Scientist: The target is a STAS domain-containing protein from Planctomycetia.

Target sequence: MLNFTTSETGGVMIVSFEAVEEENLDWQFSRRDWLYKTIESREDGRFALDLTDVGYLASSEIGFLVTVKRRIDRRKGQLVLYGVAPYVLDIFRTMNLHKILEVADTRTAALARLRT

Starting minibinder: MGFTMEDLIKELLEILSQYVPDEEMKEKLKEIEKALEKGDYKEAKKILEELYDEIEKSEYKNYSKGLIQLFLEMLEAAIFLVELMIEDEEKKKK

Modelled complex:
Amino acid sequence: MLNFTTSETGGVMIVSFEAVEEENLDWQFSRRDWLYKTIESREDGRFALDLTDVGYLASSEIGFLVTVKRRIDRRKGQLVLYGVAPYVLDIFRTMNLHKILEVADTRTAALARLRT
Amino acid sequence: MGFTMEDLIKELLEILSQYVPDEEMKEKLKEIEKALEKGDYKEAKKILEELYDEIEKSEYKNYSKGLIQLFLEMLEAAIFLVELMIEDEEKKKK
């Protein structure tokens, strides 16, 4: 499962993930519910996902990121990922997910792409 | 050959199948997989949306709120991925 913290810089919400082993699905989902509601509250919202501390993604975690993208798109927002490990990036390319999950090399590059 | 977008959808369906409570829902998951294998992505999307609506409307008193919401999250991902596959198929016809 993925835990996260959030911060704001220059009108961009940064969501910083880490992999955790958490058995309480209600707690895990309450965190995700908060994130979804935050995304839905921001028309044209700008989001950066920091995966620096994530070395591996299970299929359910990739599904979570796909749903995050869909929710952002429904509000006409933008999403860029950064800090994506080479192994994870290879998985994204193999699945053809690069069509919807834009990846930047660095935090600075991600923030630059999120300017209007 | 690597792990494809359809393979991701199938893994999400397998996770759902392990946890959904009744045989009718499990049968719908199998119908979705069969539709995907035939390349009938519009049918797969239709059944996914039906299942999403059924779970969203349900009062599953024997299941945690977190588990139900995880089901809905995975179904939403699957629907979006199938929509992308429909879009790709239509572009290839041009």

Colleague: Every structure and binding outcome here comes from prediction, and none from measurement.

Scientist: The first step is L8V, in the binder's helix 1. What happens?

Colleague: It is predicted to impair binding severely. Valine still meets the target's Ser59, Ile62 and Met95, as leucine does, but contacts from the binder's helix 4 to target Leu25, Thr67 and Arg71 disappear. The shorter side chain may change how the whole binder sits. The starting design remains the incumbent.

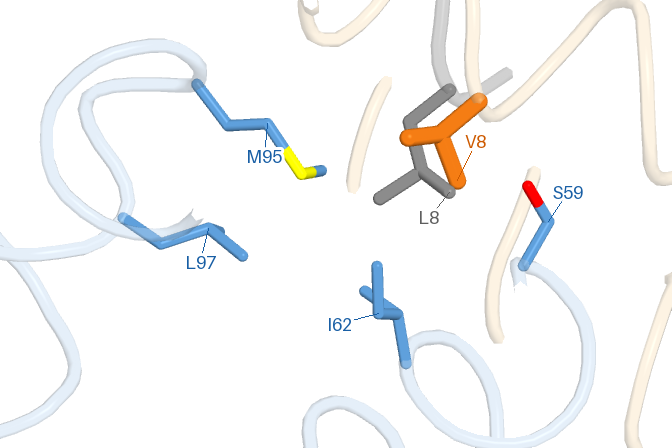
L8V beside target Ser59, Ile62 and Met95, with the old side chain gray, the new one orange and target residues blue. The close-ups each come from a single predicted structure, whose polar contacts are dashed; a bond that most other predictions lack is treated as absent in the text.

Scientist: What about T4L/L8M?

Colleague: That is a predicted loss, so neither mutation stays. Methionine keeps Leu8's partners, and binder loop position 4 only grazes the target with either residue. Elsewhere, binder Phe3 stops resting against target Met95, and binder Phe80 leaves target Ile100. The two mutations' effects can't be separated.

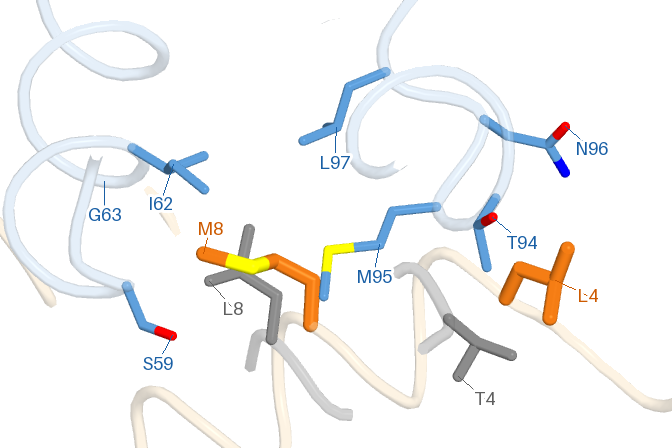
T4L/L8M near target Ser59, Ile62, Thr94, Met95 and Asn96.

Scientist: And F80M, in helix 4?

Colleague: Predicted affinity decreases, and the incumbent keeps Phe80. Both side chains lie against target Val66, Lys69, Arg70 and Ile100, so the contacts alone don't explain it. A flat, rigid ring may cover these nonpolar surfaces, including the stems of lysine and arginine, better than a flexible chain.

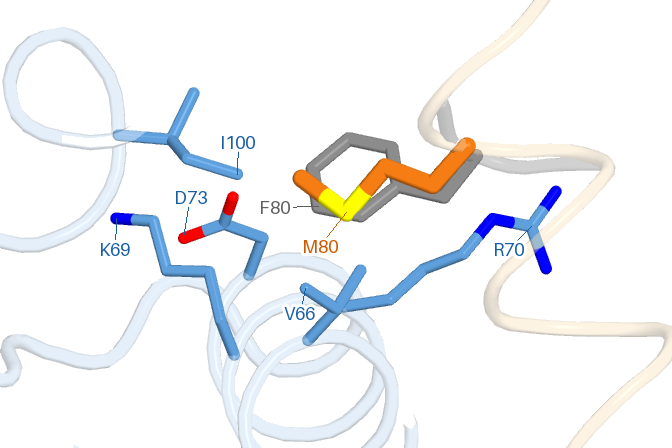
F80M among target Val66, Lys69, Arg70 and Ile100.

Scientist: How does M5L/L70V fare?

Colleague: The modelled interface deteriorates sharply, and the pair is dropped. Binder position 5, in helix 1, shifts from target Asn96 to Met95 and Leu97. In helix 4, binder Leu70 brushes target Leu25, Phe29 and Arg32, whereas valine brushes only Arg32. Shrinking it may leave a gap, though either mutation could be responsible.

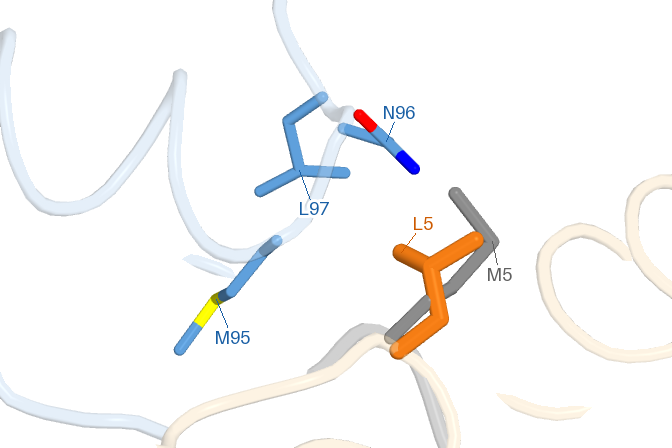
M5L beside target Met95, Asn96 and Leu97.

Scientist: What comes of M74E/E83D, both in helix 4?

Colleague: A large predicted loss, leaving the incumbent in place. Binder position 74 only skims target Ser60 before and after, while the shorter Asp83 gives up a faint contact with target Arg70. Binder Glu73 also loses target Phe64 and Thr67, and binder Glu76 loses Arg71. A poorly solvated charge at 74 is one possible cause, but it isn't tested alone.

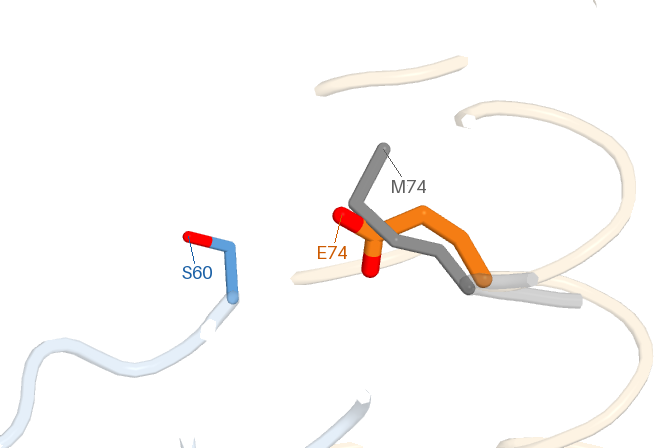
M74E next to target Ser60.

Scientist: Take L12N, in helix 1.

Colleague: It is predicted to be damaging and isn't kept. Leucine lightly contacts target Ser59, Ser60 and Gly63. Asparagine settles against Ser59 and hydrogen-bonds to the backbone of both serines. Those bonds may not repay the cost of stripping water from an amide, or leucine may help hold the binder's helices together.

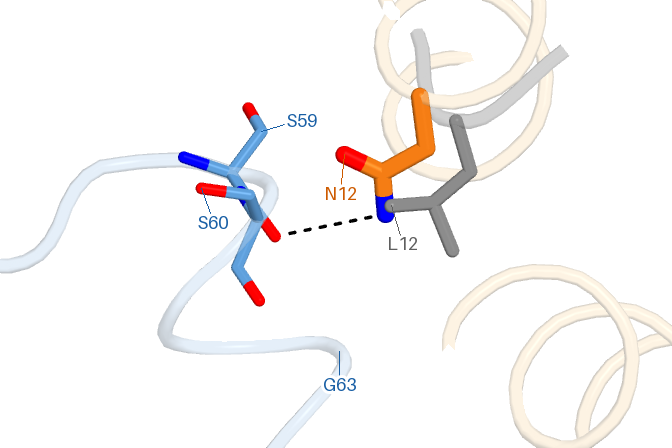
L12N near target Ser59, Ser60 and Gly63.

Scientist: What does L8S do?

Colleague: Predicted affinity falls steeply, so Leu8 stays. Serine touches target Met95 and hydrogen-bonds to its backbone, but no longer reaches Ser59 or Ile62. Binder Ile15 and Met74 gain contacts with target Ser59 and Ser60, respectively, while binder Phe80 loses Ile100. Taken with valine, this suggests the site needs leucine's nonpolar bulk and reach.

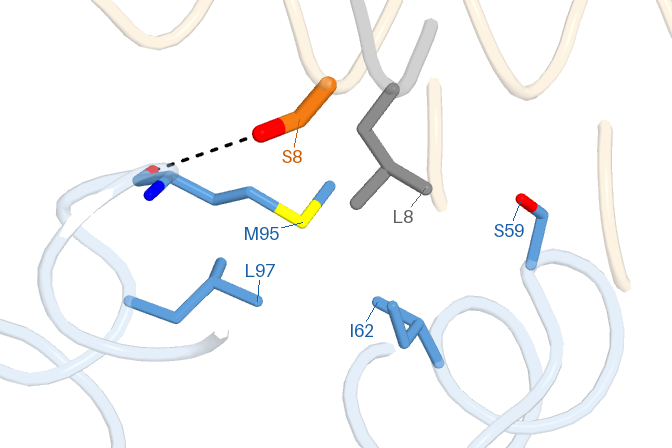
L8S with target Ser59, Ile62 and Met95.

Scientist: And F3V/L81V?

Colleague: Together they are predicted to impair binding heavily, and both are discarded. In the binder's opening loop, Val3 touches target Thr94 and Met95 but lacks Phe3's backbone-to-backbone hydrogen bond with Met95. In helix 4, Val81 hardly reaches target Val66, which leucine contacts properly. Binder Leu8 also loses target Ser59. Both mutations remove nonpolar bulk, and either could matter.

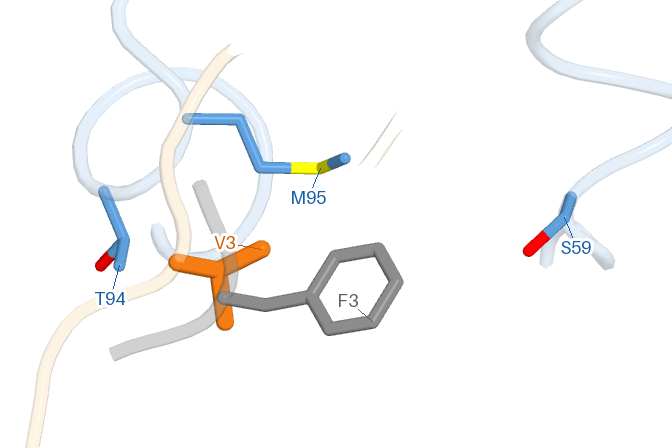
F3V beside target Ser59, Thr94 and Met95.

Scientist: What about Q69R/F80W, in helix 4?

Colleague: The modelled interface deteriorates, so the incumbent stands. Arginine lies against target Phe29 as glutamine does, tryptophan keeps all of Phe80's partners, and binder Ile15 gains target Ser60. The contacts reveal neither the cause nor which mutation carries it.

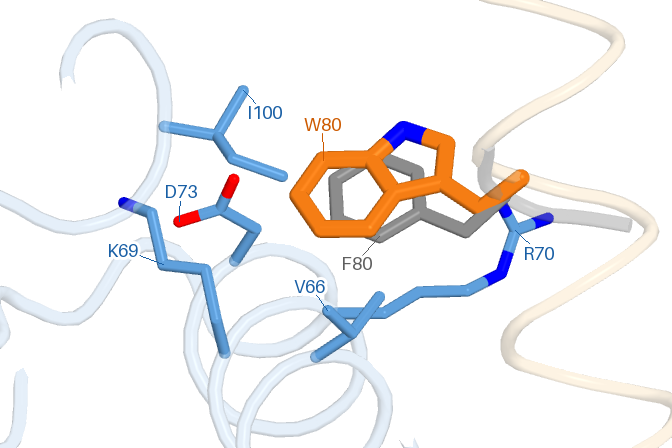
F80W among target Val66, Lys69, Arg70 and Ile100.

Scientist: How does E76T turn out?

Colleague: It is predicted to be very damaging, and Glu76 stays. In helix 4, this glutamate rests against target Thr67 and forms salt bridges with Arg70 and Arg71. Threonine still touches Thr67 and Arg70, but it is short and neutral, and losing the bridges is the likely cause. Binder Ile15 gains target Ser60, but binder Leu67 loses Leu25, and Ala77 loses its backbone hydrogen bond to Thr67.

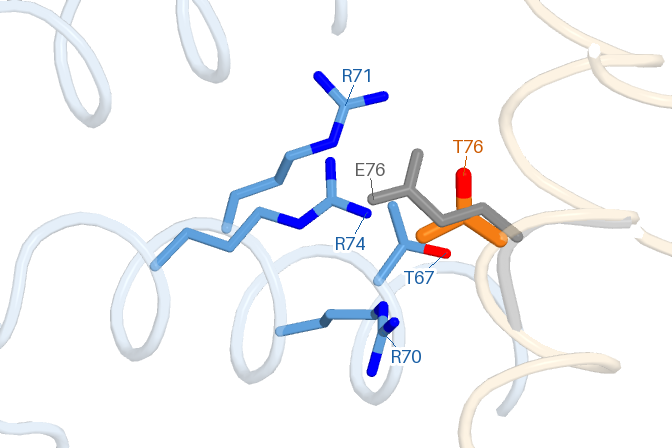
E76T facing target Thr67, Arg70, Arg71 and Arg74.

Scientist: And E76F at the same position?

Colleague: A large predicted loss too, and it isn't adopted. Phenylalanine spreads across target Thr67, Arg70, Arg71 and Arg74, with a hydrogen bond from its backbone to Arg70, but cannot make salt bridges. Binder Ala77 again loses its bond to Thr67, and Phe80 loses target Ile100. Broad contact apparently cannot replace negative charge among these arginines.

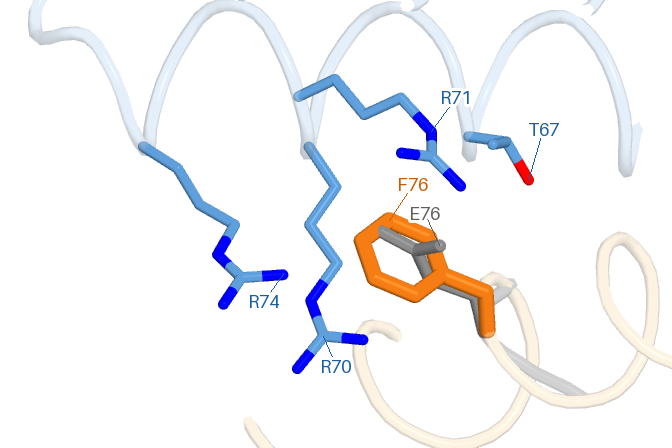
E76F facing target Thr67, Arg70, Arg71 and Arg74.

Scientist: What happens with D88E?

Colleague: It is predicted to be tolerated, with essentially no change. Either acid, far along helix 4, forms a salt bridge with target Lys99, whose flexible side chain probably accommodates both lengths. The incumbent keeps Asp88.

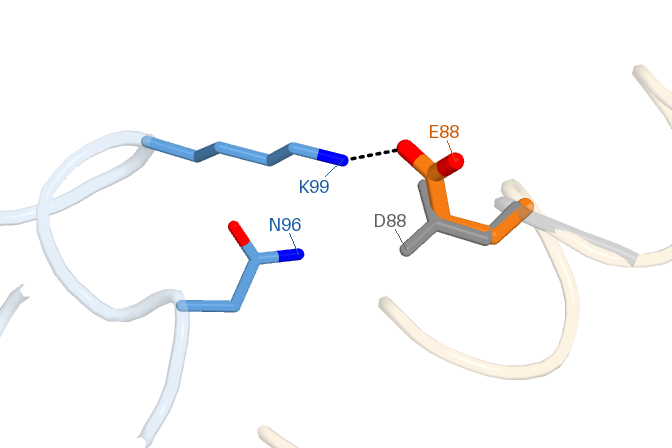
D88E near target Asn96 and Lys99.

Scientist: And L70F?

Colleague: That is predicted to improve binding, and it becomes the incumbent. Where leucine only brushes target Leu25, Phe29 and Arg32, phenylalanine sits firmly against Phe29 and Ser60. Binder Met74 also settles onto target Ser60 and Gly63. The larger ring seems to fill spare room, consistent with the loss in the step containing L70V.

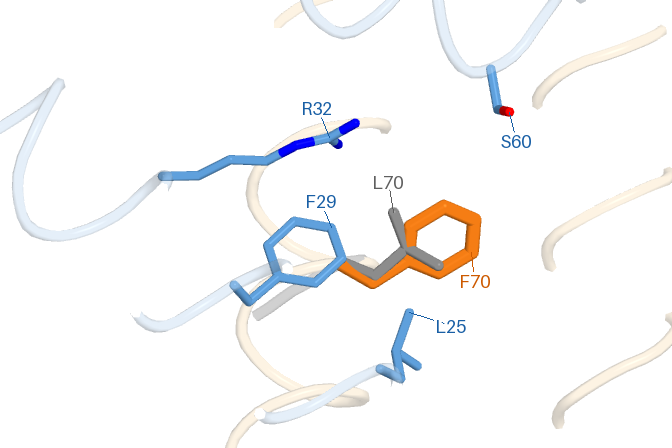
L70F among target Leu25, Phe29, Arg32 and Ser60.

Scientist: On that incumbent, what does M74Y do?

Colleague: Predicted affinity decreases sharply, so Met74 stays. Tyrosine keeps methionine's contact with target Ser60 but not Gly63. Binder Phe70 loses Ser60, and binder Leu67 loses target Leu25. A rigid ring may crowd a spot that suits a slender, uncharged chain.

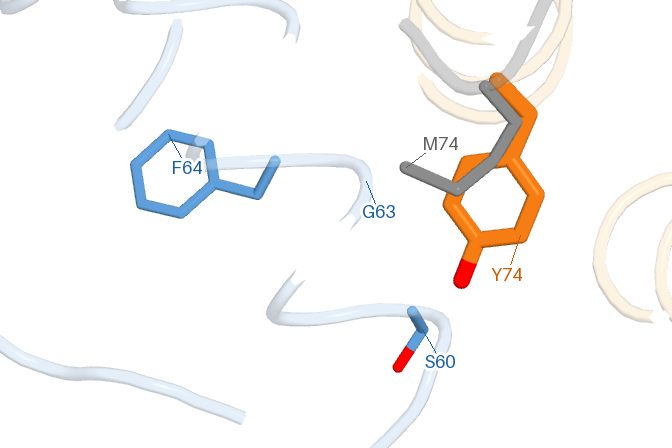
M74Y beside target Ser60, Gly63 and Phe64.

Scientist: What about E76K/L84A, both in helix 4?

Colleague: The pair brings a severe predicted loss and is set aside. The binder can't be placed reliably, so the new contacts are unknown. In the incumbent, Glu76 bridges to target Arg70, Arg71 and Arg74, and Leu84 meets target Ile100. Lysine would presumably repel those arginines and alanine would remove nonpolar bulk, but their shares are unresolved.

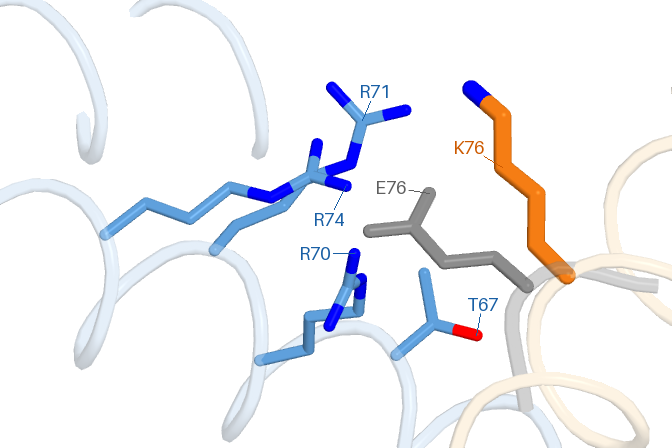
E76K with target Thr67, Arg70, Arg71 and Arg74.

Scientist: How does L67F/E73T fare, also in helix 4?

Colleague: The modelled interface improves, and both mutations join L70F in the incumbent. Binder Phe67 keeps leucine's contact with target Leu25. Thr73 gives up glutamate's salt bridge to target Arg32 and contact with Phe29, but retains hydrogen bonds to Tyr36 and, through its backbone, Thr67, while still touching Phe64 and Thr67.

Nearby, binder Tyr19 reaches target Leu25. Target Phe29 loses binder Phe70 but gains Lys65, and its backbone hydrogen-bonds to binder Gln69. This rearrangement may give a closer fit, though neither mutation can be credited alone.

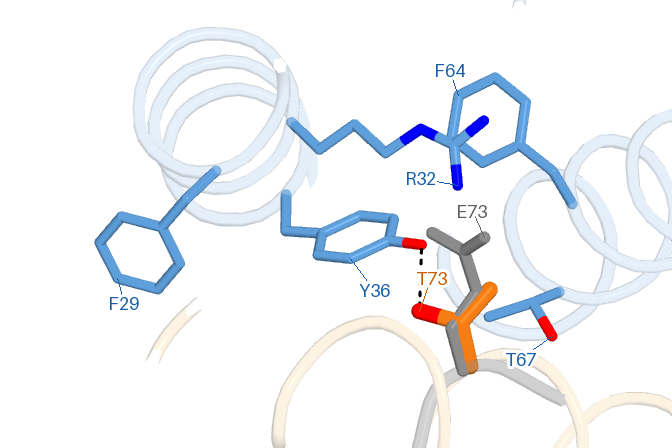
E73T among target Phe29, Arg32, Tyr36, Phe64 and Thr67.

Scientist: And F80Y?

Colleague: Predicted affinity is about the same, so the incumbent keeps Phe80. Tyrosine preserves the contacts with target Val66, Arg70 and Ile100 and adds a hydrogen bond to target Asp73, while binder Ile15 loses target Ser60. The new bond may merely replace bonds to water.

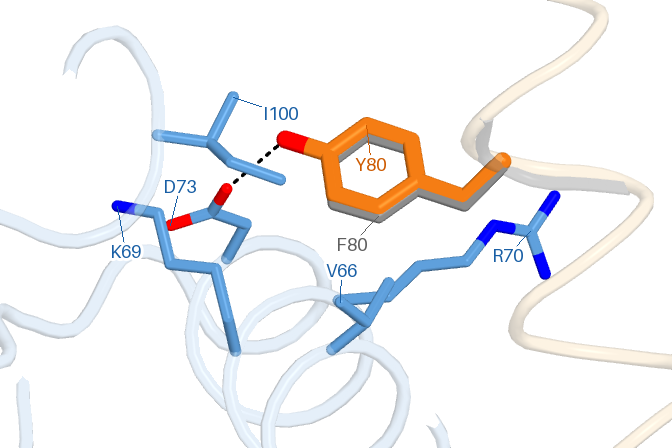
F80Y near target Val66, Arg70, Asp73 and Ile100.

Scientist: Which design is best overall?

Colleague: The one carrying L67F/L70F/E73T. It is predicted to bind better than the start, and its interface is modelled with confidence.

Final sequence: MGFTMEDLIKELLEILSQYVPDEEMKEKLKEIEKALEKGDYKEAKKILEELYDEIEKSEYKNYSKGFIQFFLTMLEAAIFLVELMIEDEEKKKK

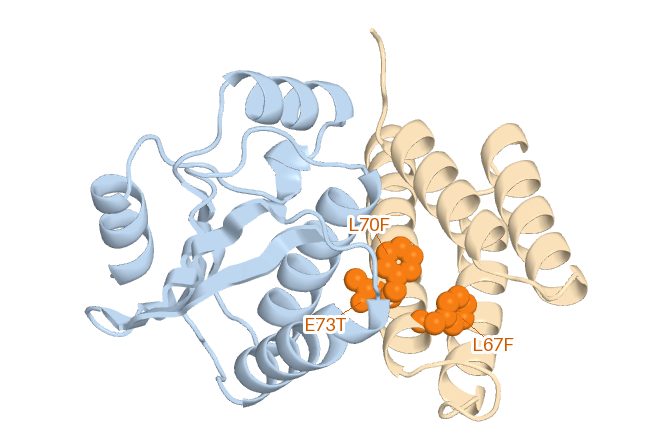
The whole final complex, with the target pale blue, the binder pale orange and side chains that differ from the start as orange spheres.

Scientist: So what does this target want from a binder?

Colleague: The predictions favor well-fitted nonpolar side chains on helices 1 and 4, plus acids facing the target's positive charges. In helix 1, binder position 8 prefers leucine against target Ser59, Ile62 and Met95, and position 12 prefers leucine to asparagine.

In helix 4, they favor phenylalanine at 70, finally lying against target Leu25 and Ser60, and methionine at 74, over Ser60, Gly63 and Phe64. Position 80 suits phenylalanine or tyrosine against target Val66, Arg70 and Ile100. Position 76 wants glutamate for the target's arginine cluster, while 88 accepts either acid opposite Lys99. Binder Phe67 and Thr73 are favored as a pair, even without the salt bridge to target Arg32. Binder Phe3, Leu81 and Leu84 look worth keeping, though each is changed only alongside another mutation.

The predictions argue against shrinking position 8, removing the negative charge at 76, putting tyrosine at 74 or giving up the ring at 80. They also warn against trading nonpolar fit for a hydrogen bond, which comes with a predicted loss at both 8 and 12.